The surface this antibody Fv covers on its target, a bacterial core-binding (CB) domain-containing protein, is mostly helix, edged by loops and rich in lysine and arginine. Every structure and every effect on binding here is a model's plausible guess, and none has been measured.

Target: MKPDDSWVNDWRYGLVPEKEREVSGHLLGVFQDFWRWAQLDQKSKTTRQRYGGALHALGGWAVEQIAEGKASEDVYQLLVEATSGGDGPLIHLDSEEWQRELDMVCRKLYQFLVSQS

Starting binder: VH: EVQLQESGPSLVKPSQTLSLTCSVTGDSFTDDEWSWIRKFPGNKLEYMGYIEDSGIAYYHPSLKSRISITRDTSKNQYYLQLNSVTTEDTATYYCASEIHEVWGAGTTVTVSS VL: DIVLTQSPATLSVTPGDSVSLSCRASQSAHNLLHWYQQKSHESPRLLIKYATTLLSGIPSRFSGSGSGTDFTLSINSVETEDFGMYFCQQNVVWPYTFGGGTKLEIK

Predicted complex (target, then binder):
């Protein structure tokens, strides 16, 4: 549920395996710092599931963007660019509810990223 | 679709406690951030505070000594208490949802003798 | 606290005019600046979030620009339903604050 080392294995896209593994490690670190900043261990199971699912999906999307050469390999910059508009990237094409939850988590993540600069 | 409705007294006497309820219907999401905002005569808006799904509340510093924001998740209700009101607390009070980016219709409270 | 100063306080226009409303922050809000519209006897409606992001369902004649301390809401070709109050709001640091509002009224 919360970000751990298993997420790096889930984010294997396959196009550039060594770069994917490297950036996945950096993404995991940022998400773990965010998890602590947002005090998510102290939140309800439903909230932890919402945040965990959203961050996991965002990480997979981010690795795909980097692997295809569509985004900055600097994960901090990538995440800032992906969230600075107040919504996350469009990931859940067939679920408005899941996309709305992703967007909400991305708004919190952006608040964290801005606080770290 | 989520709907927010504020309820409570329209008239409160000075020195009493103002108590308002925000009722949430439509969506089953209880894990949200719920805010209380008020609009004074003259169109000034004040972000009074909000409550997280953990139950931790954050209050505007000028109100911290007399405000309480609480919840009853079993009823999908969120509460505002404002102690020791004066005529300067006369305002329209709104609740708002972070995840759905919507506000309630508002309820006007007059503080008068 | 971040003080948001909106100008002008009142803007009188004829439908079809294009207008710009200003919001200035006392310290940087980055892009965590949002615009609300409030018509008489209605609750505030979020028009633009994060300085430039137009909410779904809001007409494209509305746009936002700026970052840091200077922000602008623009309405291209004002329509009769656009008259009312406009507020900016920041959520970069607690306590979150609103501007004093701009009243858009018919000339």
């Amino acid at each position: 549920m919360k970000p751990d080392d298993s997420w790096v294995n889930d984010w294997r896209y396959g196009l550039v395996p060594e770069k994917e593994r490297e950036v996945s490690g950096h993404l995991l670190g940022v998400f773990q710092d965010f998890w602590r900043w947002a005090q998510l261990d102290q939140k309800s199971k439903t909230t932890r599931q919402r945040y965990g699912g959203a961050l996991h999906a965002l990480g997979g999307w981010a690795v795909e963007q980097i692997a295809e050469g569509k985004a900055s390999e600097d994960v901090y910059q990538l995440l800032v660019e992906a969230t600075s508009g107040g919504d996350g990237p469009l990931i859940h094409l067939d679920s408005e509810e899941w996309q709305r939850e992703l967007d909400m988590v991305c708004r919190k993540l952006y608040q964290f990223l801005v606080s770290q600069s | 679709e989520v709907q927010l409705q504020e309820s409570g007294p329209s008239l409160v006497k000075p020195s009493q406690t103002l108590s308002l309820t925000c009722s949430v219907t439509g969506d089953s999401f209880t894990d949200d951030e719920w805010s209380w905002i008020r609009k004074f005569p003259g169109n000034k808006l004040e972000y009074m505070g909000y409550i997280e799904d953990s139950g931790i509340a954050y209050y505007h510093p000028s109100l911290k000594s007399r405000i309480s924001i609480t919840r009853d998740t079993s009823k999908n209700q969120y509460y505002l208490q404002l102690n020791s009101v004066t005529t300067e607390d006369t305002a329209t009070y709104y609740c708002a949802s972070e995840i759905h980016e919507v506000w309630g219709a508002g309820t006007t409270v007059t503080v008068s003798s | 606290d971040i003080v948001l100063t909106q100008s002008p306080a009142t803007l009188s226009v004829t439908p079809g005019d294009s207008v710009s409303l200003s919001c200035r922050a006392s310290q940087s809000a980055h892009n965590l600046l949002h615009w609300y519209q409030q018509k008489s006897h209605e609750s505030p409606r979020l028009l633009i979030k994060y300085a430039t992001t137009l909410l779904s369902g809001i007409p494209s004649r509305f746009s936002g620009s700026g970052s840091g301390t200077d922000f602008t809401l623009s309405i291209n070709s004002v329509e009769t339903e656009d008259f009312g109050m406009y507020f900016c709001q920041q959520n970069v640091v607690w306590p979150y604050t609103f501007g004093g509002g701009t009243k858009l009224e018919i000339k």

Numbering runs sequentially along each chain. Binder residues are marked VH or VL, and unmarked ones belong to the target. Each round builds on the best design so far, the parent.

What happens to binding when the binder carries VH D53S + VL Y50D? The aspartate pairs with K43 and hydrogen-bonds to T47, while the tyrosine lies across G85, G86, R107 and Y110. Predicted binding deteriorates sharply. The model cannot place this variant reliably, so its contacts are unknown. Losing a broad ring and bringing negative charge near D87 may both hurt.

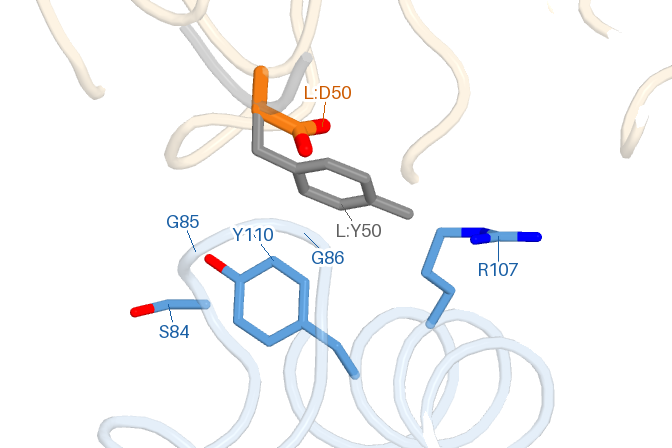
VL Y50D beside G85, G86, R107 and Y110, with the old side chain gray, the new one orange and target residues blue. Here and below, any dashes link polar atoms that lie close in one sampled model; some don't hold up in repeat predictions, and the text doesn't count them.

Could VH D53S + S54I cost the binder some of its grip? VH D53 again holds K43 and T47, and VH S54 just grazes K43. No, the predicted grip stays about as before. The new serine hydrogen-bonds to K43, and the isoleucine rests against Q42 and K43. The salt bridge seems dispensable, which points to VL Y50D as the likelier culprit in the first round.

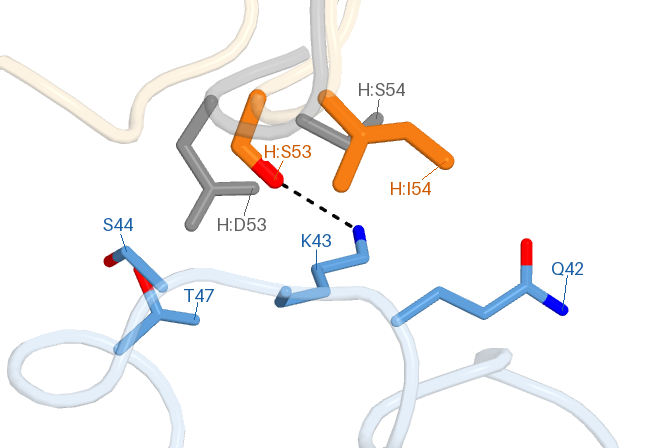
VH D53S + S54I near Q42, K43, S44 and T47.

Which direction does affinity move with VH E33I + D53H + VL Y50Q? These replace a salt bridge to K108, the links to K43 and T47, and the ring over the glycine loop. Downward, by prediction. The isoleucine finds no lasting partner, and the histidine only brushes S44, T46 and T47. The glutamine covers the loop and Y110 but misses R107. Two salt bridges and a ring go together, so the blame cannot be divided.

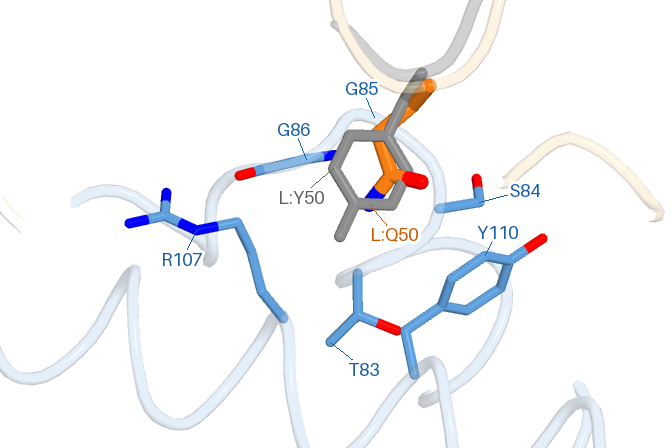
VL Y50Q against S84, G85, G86, R107 and Y110.

Does the VH I99Y + VL V92L variant bind less well than the parent? The isoleucine, in CDR-H3, touches M104, and the valine has no regular partner. No, it is predicted to bind better, and it becomes the parent. The tyrosine spans R100, E101 and M104, while the leucine just reaches V114. Wider coverage of the helix probably helps, though either replacement could be responsible.

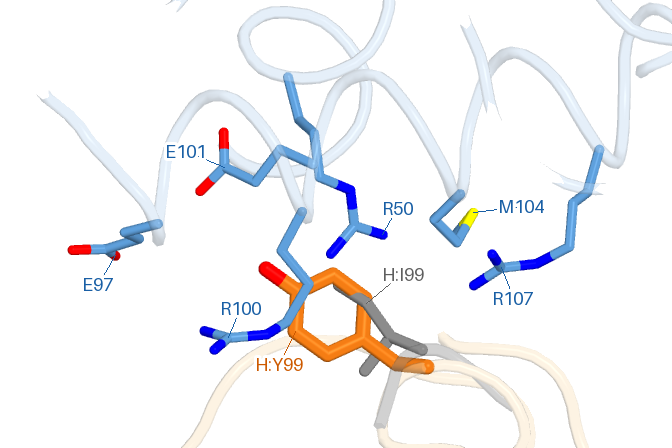
VH I99Y beside R100, E101 and M104.

What becomes of binding with VH Y99N + VL L32H? The tyrosine covers R100, E101 and M104, and the leucine leans on Y110. It probably deteriorates a great deal. No dependable complex emerges, but both replacements put polar groups where greasy surfaces met, a plausible cost.

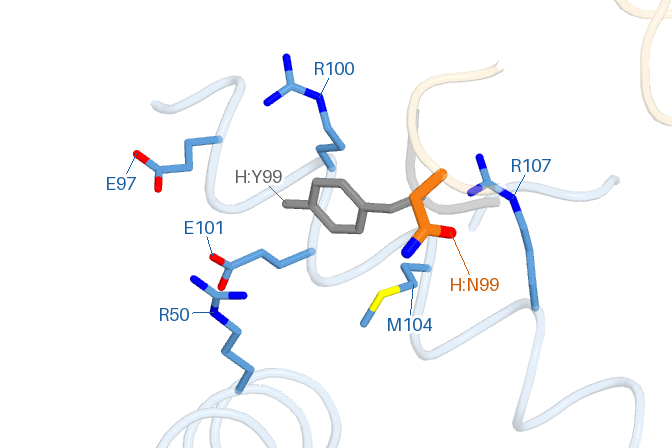
VH Y99N near R100, E101 and M104.

Could VH T30S + Y99K + VL T53D loosen the grip? VH T30 skims R50, VH Y99 covers the M104 patch, and VL T53 hydrogen-bonds to the G85 backbone. Yes, the modelled grip loosens. Serine and lysine make no lasting contact, and the aspartate only grazes G85. The salt bridges from VH E101 to R107 and VL K49 to D87 also vanish, although Q111 gains hydrogen bonds. Lysine is probably unwelcome between R100 and R107.

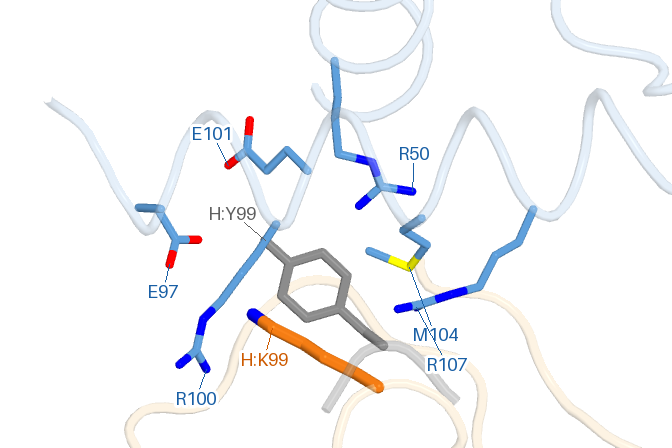
VH Y99K near R100, M104 and R107.

Where does affinity go with VH D31G + VL L32R + N91Y? The aspartate hydrogen-bonds to T47 and touches R50, the leucine meets Y110, and the asparagine brushes Q111. Steeply downward, the model predicts. It offers no trustworthy arrangement to inspect, but two bulkier side chains, one charged, may crowd the helix around Y110.

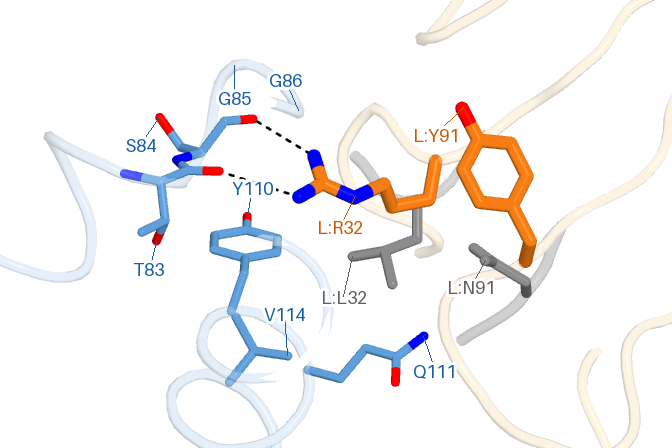
VL L32R + N91Y near Y110, Q111 and V114.

Does VH E98D + VL Y50R bind less well than the parent? The glutamate pairs with R107, and the tyrosine covers G85, G86, R107 and Y110. Yes, far less well in the prediction. The shorter aspartate hardly reaches R107. The arginine hydrogen-bonds to the backbone of T83 and S84 and still touches G86 and Y110, yet it no longer meets R107. Trading an acid's reach for extra positive charge probably suits this basic patch poorly.

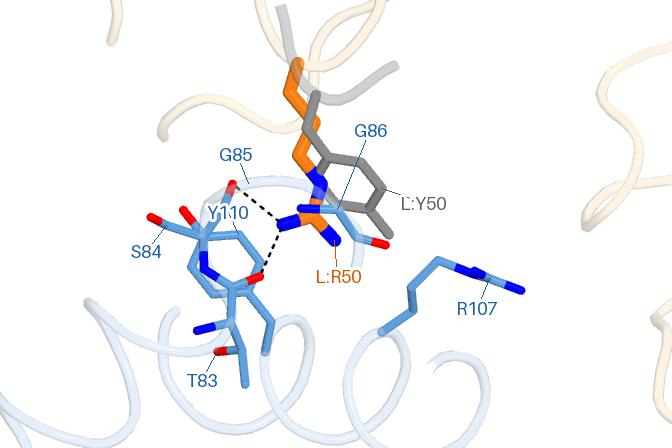
VL Y50R beside T83, S84, G86, R107 and Y110.

How does binding respond to VH D53Q + Y99A? In this parent the aspartate hydrogen-bonds to T47, and the tyrosine spans R100, E101 and M104. It probably stays about level, and the parent is kept. Glutamine scarcely touches T47, but alanine retains M104 and makes a backbone hydrogen bond to R107. Meanwhile VH F29 picks up E101, and VH T30 bonds to R50. The ring is apparently not essential when neighbours compensate.

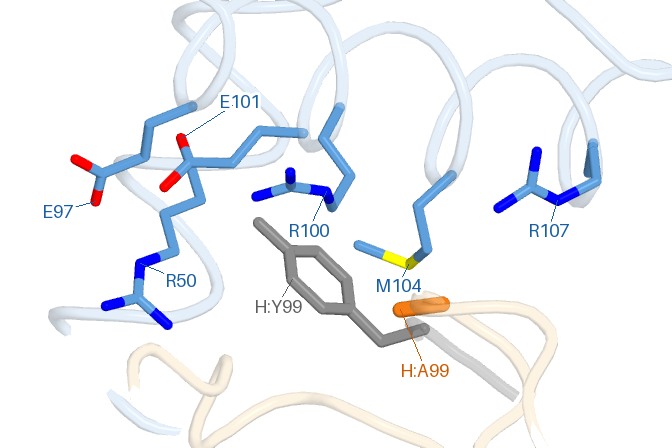
VH Y99A near R100, E101, M104 and R107.

Could VH D53F + S54D weaken the hold? The aspartate bonds to T47, and the serine rests against K43. No, the predicted hold tightens, giving a new parent. Phenylalanine lies against T46, T47 and R50, while the new aspartate hydrogen-bonds to T47 and to both the side chain and backbone of S44. An acid suits the start of a helix, where hydroxyls and backbone amides offer donors. That may outweigh the contacts VL loses with R107 and G85, though neither replacement is tested alone.

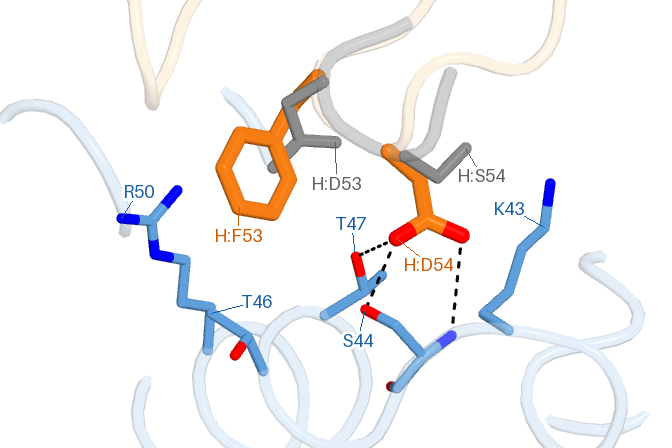
VH D53F + S54D beside S44, T46, T47 and R50, with the old binder laid onto the new pose.

Which way does affinity move with VL K49D + Y50W + N91D? The framework lysine pairs with D87 while sitting near R107, the tyrosine covers G85, G86 and Y110, and the asparagine makes a backbone hydrogen bond to Q111. Far downward, by prediction. The model settles on no reliable placement. An aspartate facing D87 would turn attraction into repulsion, and tryptophan may be too large for the loop.

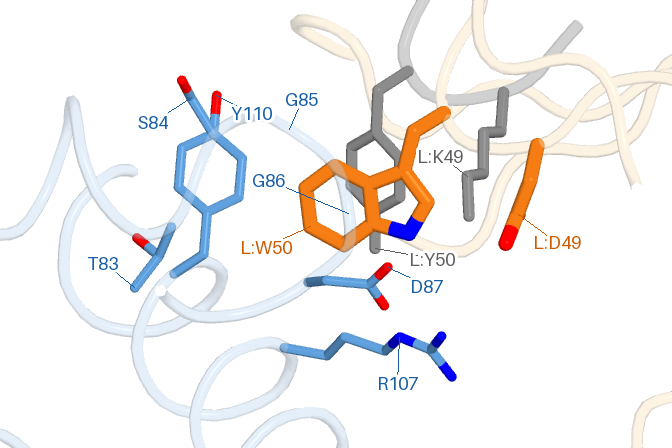
VL Y50W + K49D near G85, G86, D87, R107 and Y110.

Does VH D31L + VL A29V + L92Y bind less well than the parent? The aspartate now pairs with R100, the alanine has no regular contact, and the leucine brushes Q111 and V114. No, it is expected to bind better, and it takes over as parent. VH L31 nestles against R50, Y51 and E101, VL Y92 rests on V114, and VL V29 still has no partner. VH F29 gains E101 and M104, though VH F53 lets go of T47 and R50. The added nonpolar contact plausibly outweighs the lost salt bridge.

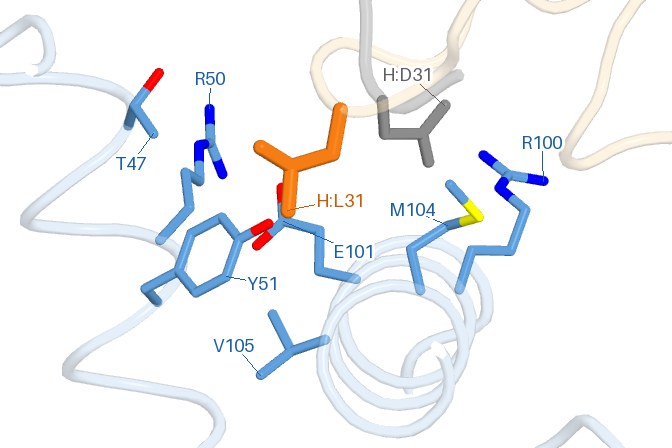
VH D31L among R50, Y51, R100 and E101.

What happens to binding with VH E52D + VL N91D? The glutamate pairs with K43, and the asparagine has its backbone bond to Q111. Binding probably deteriorates. Both interactions survive, so the direct contacts do not explain the decline. Elsewhere, VH L31 gains E97 and R100 while VH F29 loses R100, E101 and M104, which suggests a costly shift of CDR-H1.

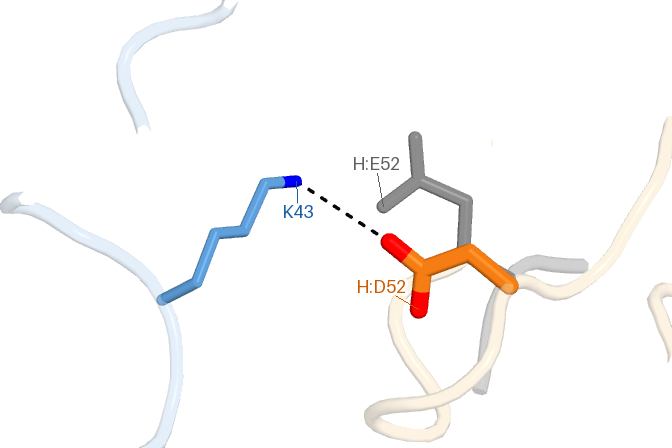
VH E52D beside K43.

Could VH F53D + Y99W + E101P cost some grip? The phenylalanine touches T46, the tyrosine meets R100 and M104, and the glutamate pairs with R107. Yes, the computed grip loosens. Tryptophan reaches M104 and R107, but aspartate and proline hold nothing steadily, and VH F29 again leaves its patch. The lost salt bridge and ring contacts probably exceed what tryptophan adds.

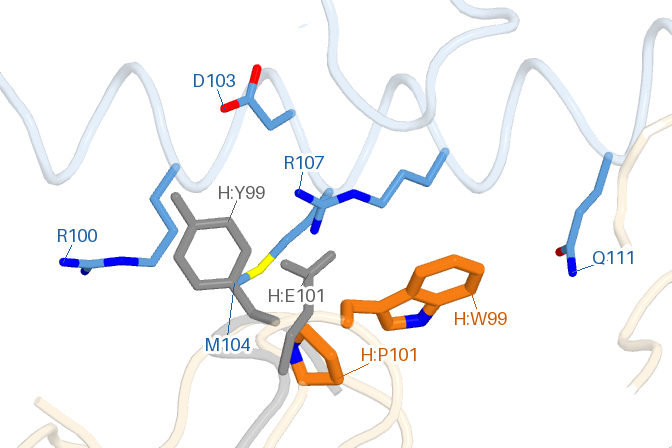
VH Y99W + E101P near R100, M104 and R107.

Where does affinity head with VH D27W + L31E + VL N31W? The aspartate pairs with R100, the leucine sits against R50, Y51 and E101, and the asparagine hydrogen-bonds to Y110 and the S84 backbone. Sharply downward, in the model. The glutamate takes over R100, but the leucine's contacts and those of VH F29 disappear. VH W27 finds no partner, and VL W31 touches Y110 without either hydrogen bond. Bulk seems a poor substitute for well-placed polar groups.

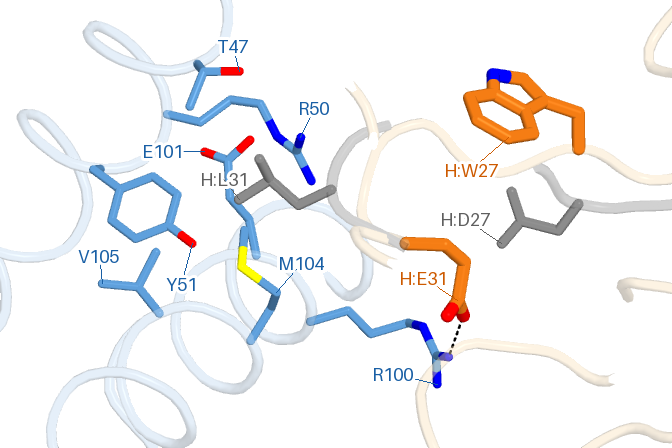
VH L31E + D27W near R50, Y51, R100 and E101.

The best design overall comes from round twelve and is predicted to bind far better than the start. It carries VH D31L + D53F + S54D + I99Y and VL A29V + V92Y.

Its sequence: VH: EVQLQESGPSLVKPSQTLSLTCSVTGDSFTLDEWSWIRKFPGNKLEYMGYIEFDGIAYYHPSLKSRISITRDTSKNQYYLQLNSVTTEDTATYYCASEYHEVWGAGTTVTVSS VL: DIVLTQSPATLSVTPGDSVSLSCRASQSVHNLLHWYQQKSHESPRLLIKYATTLLSGIPSRFSGSGSGTDFTLSINSVETEDFGMYFCQQNYVWPYTFGGGTKLEIK

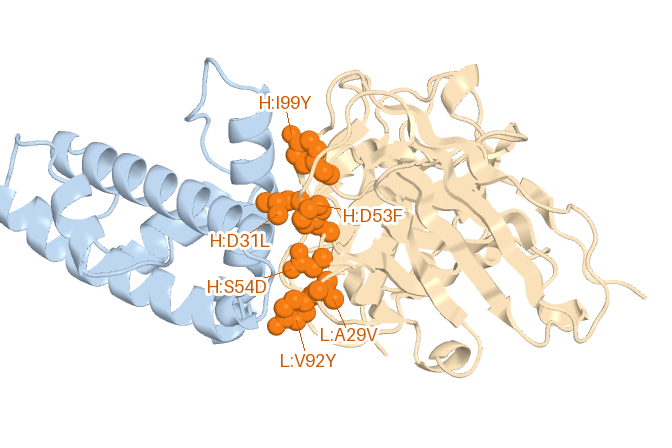
The whole final complex, target pale blue and binder pale orange, with side chains that differ from the start as orange spheres.

So what does this target want? Since replacements always come in groups, the answer rests on patterns. The predictions favor nonpolar or aromatic side chains at VH 29, 31 and 99, covering Y51, M104 and the neighbouring charged residues. They favor acids around that core: VH D27 for R100, VH E33 for K108, VH E52 for K43 and VH E101 for R107, with VH E98 kept long. VH 53 tolerates variety, and phenylalanine there does well alongside VH D54, which bonds to S44 and T47.

On the light chain, the predictions favor VL Y50 over the glycine loop, VL N31 and L32 at Y110, VL K49 opposite D87, VL N91 at Q111 and VL Y92 on V114. They disfavor extra positive charge near R107, acids near D87, asparagine or lysine over M104, and changes that pull VH F29 off the helix.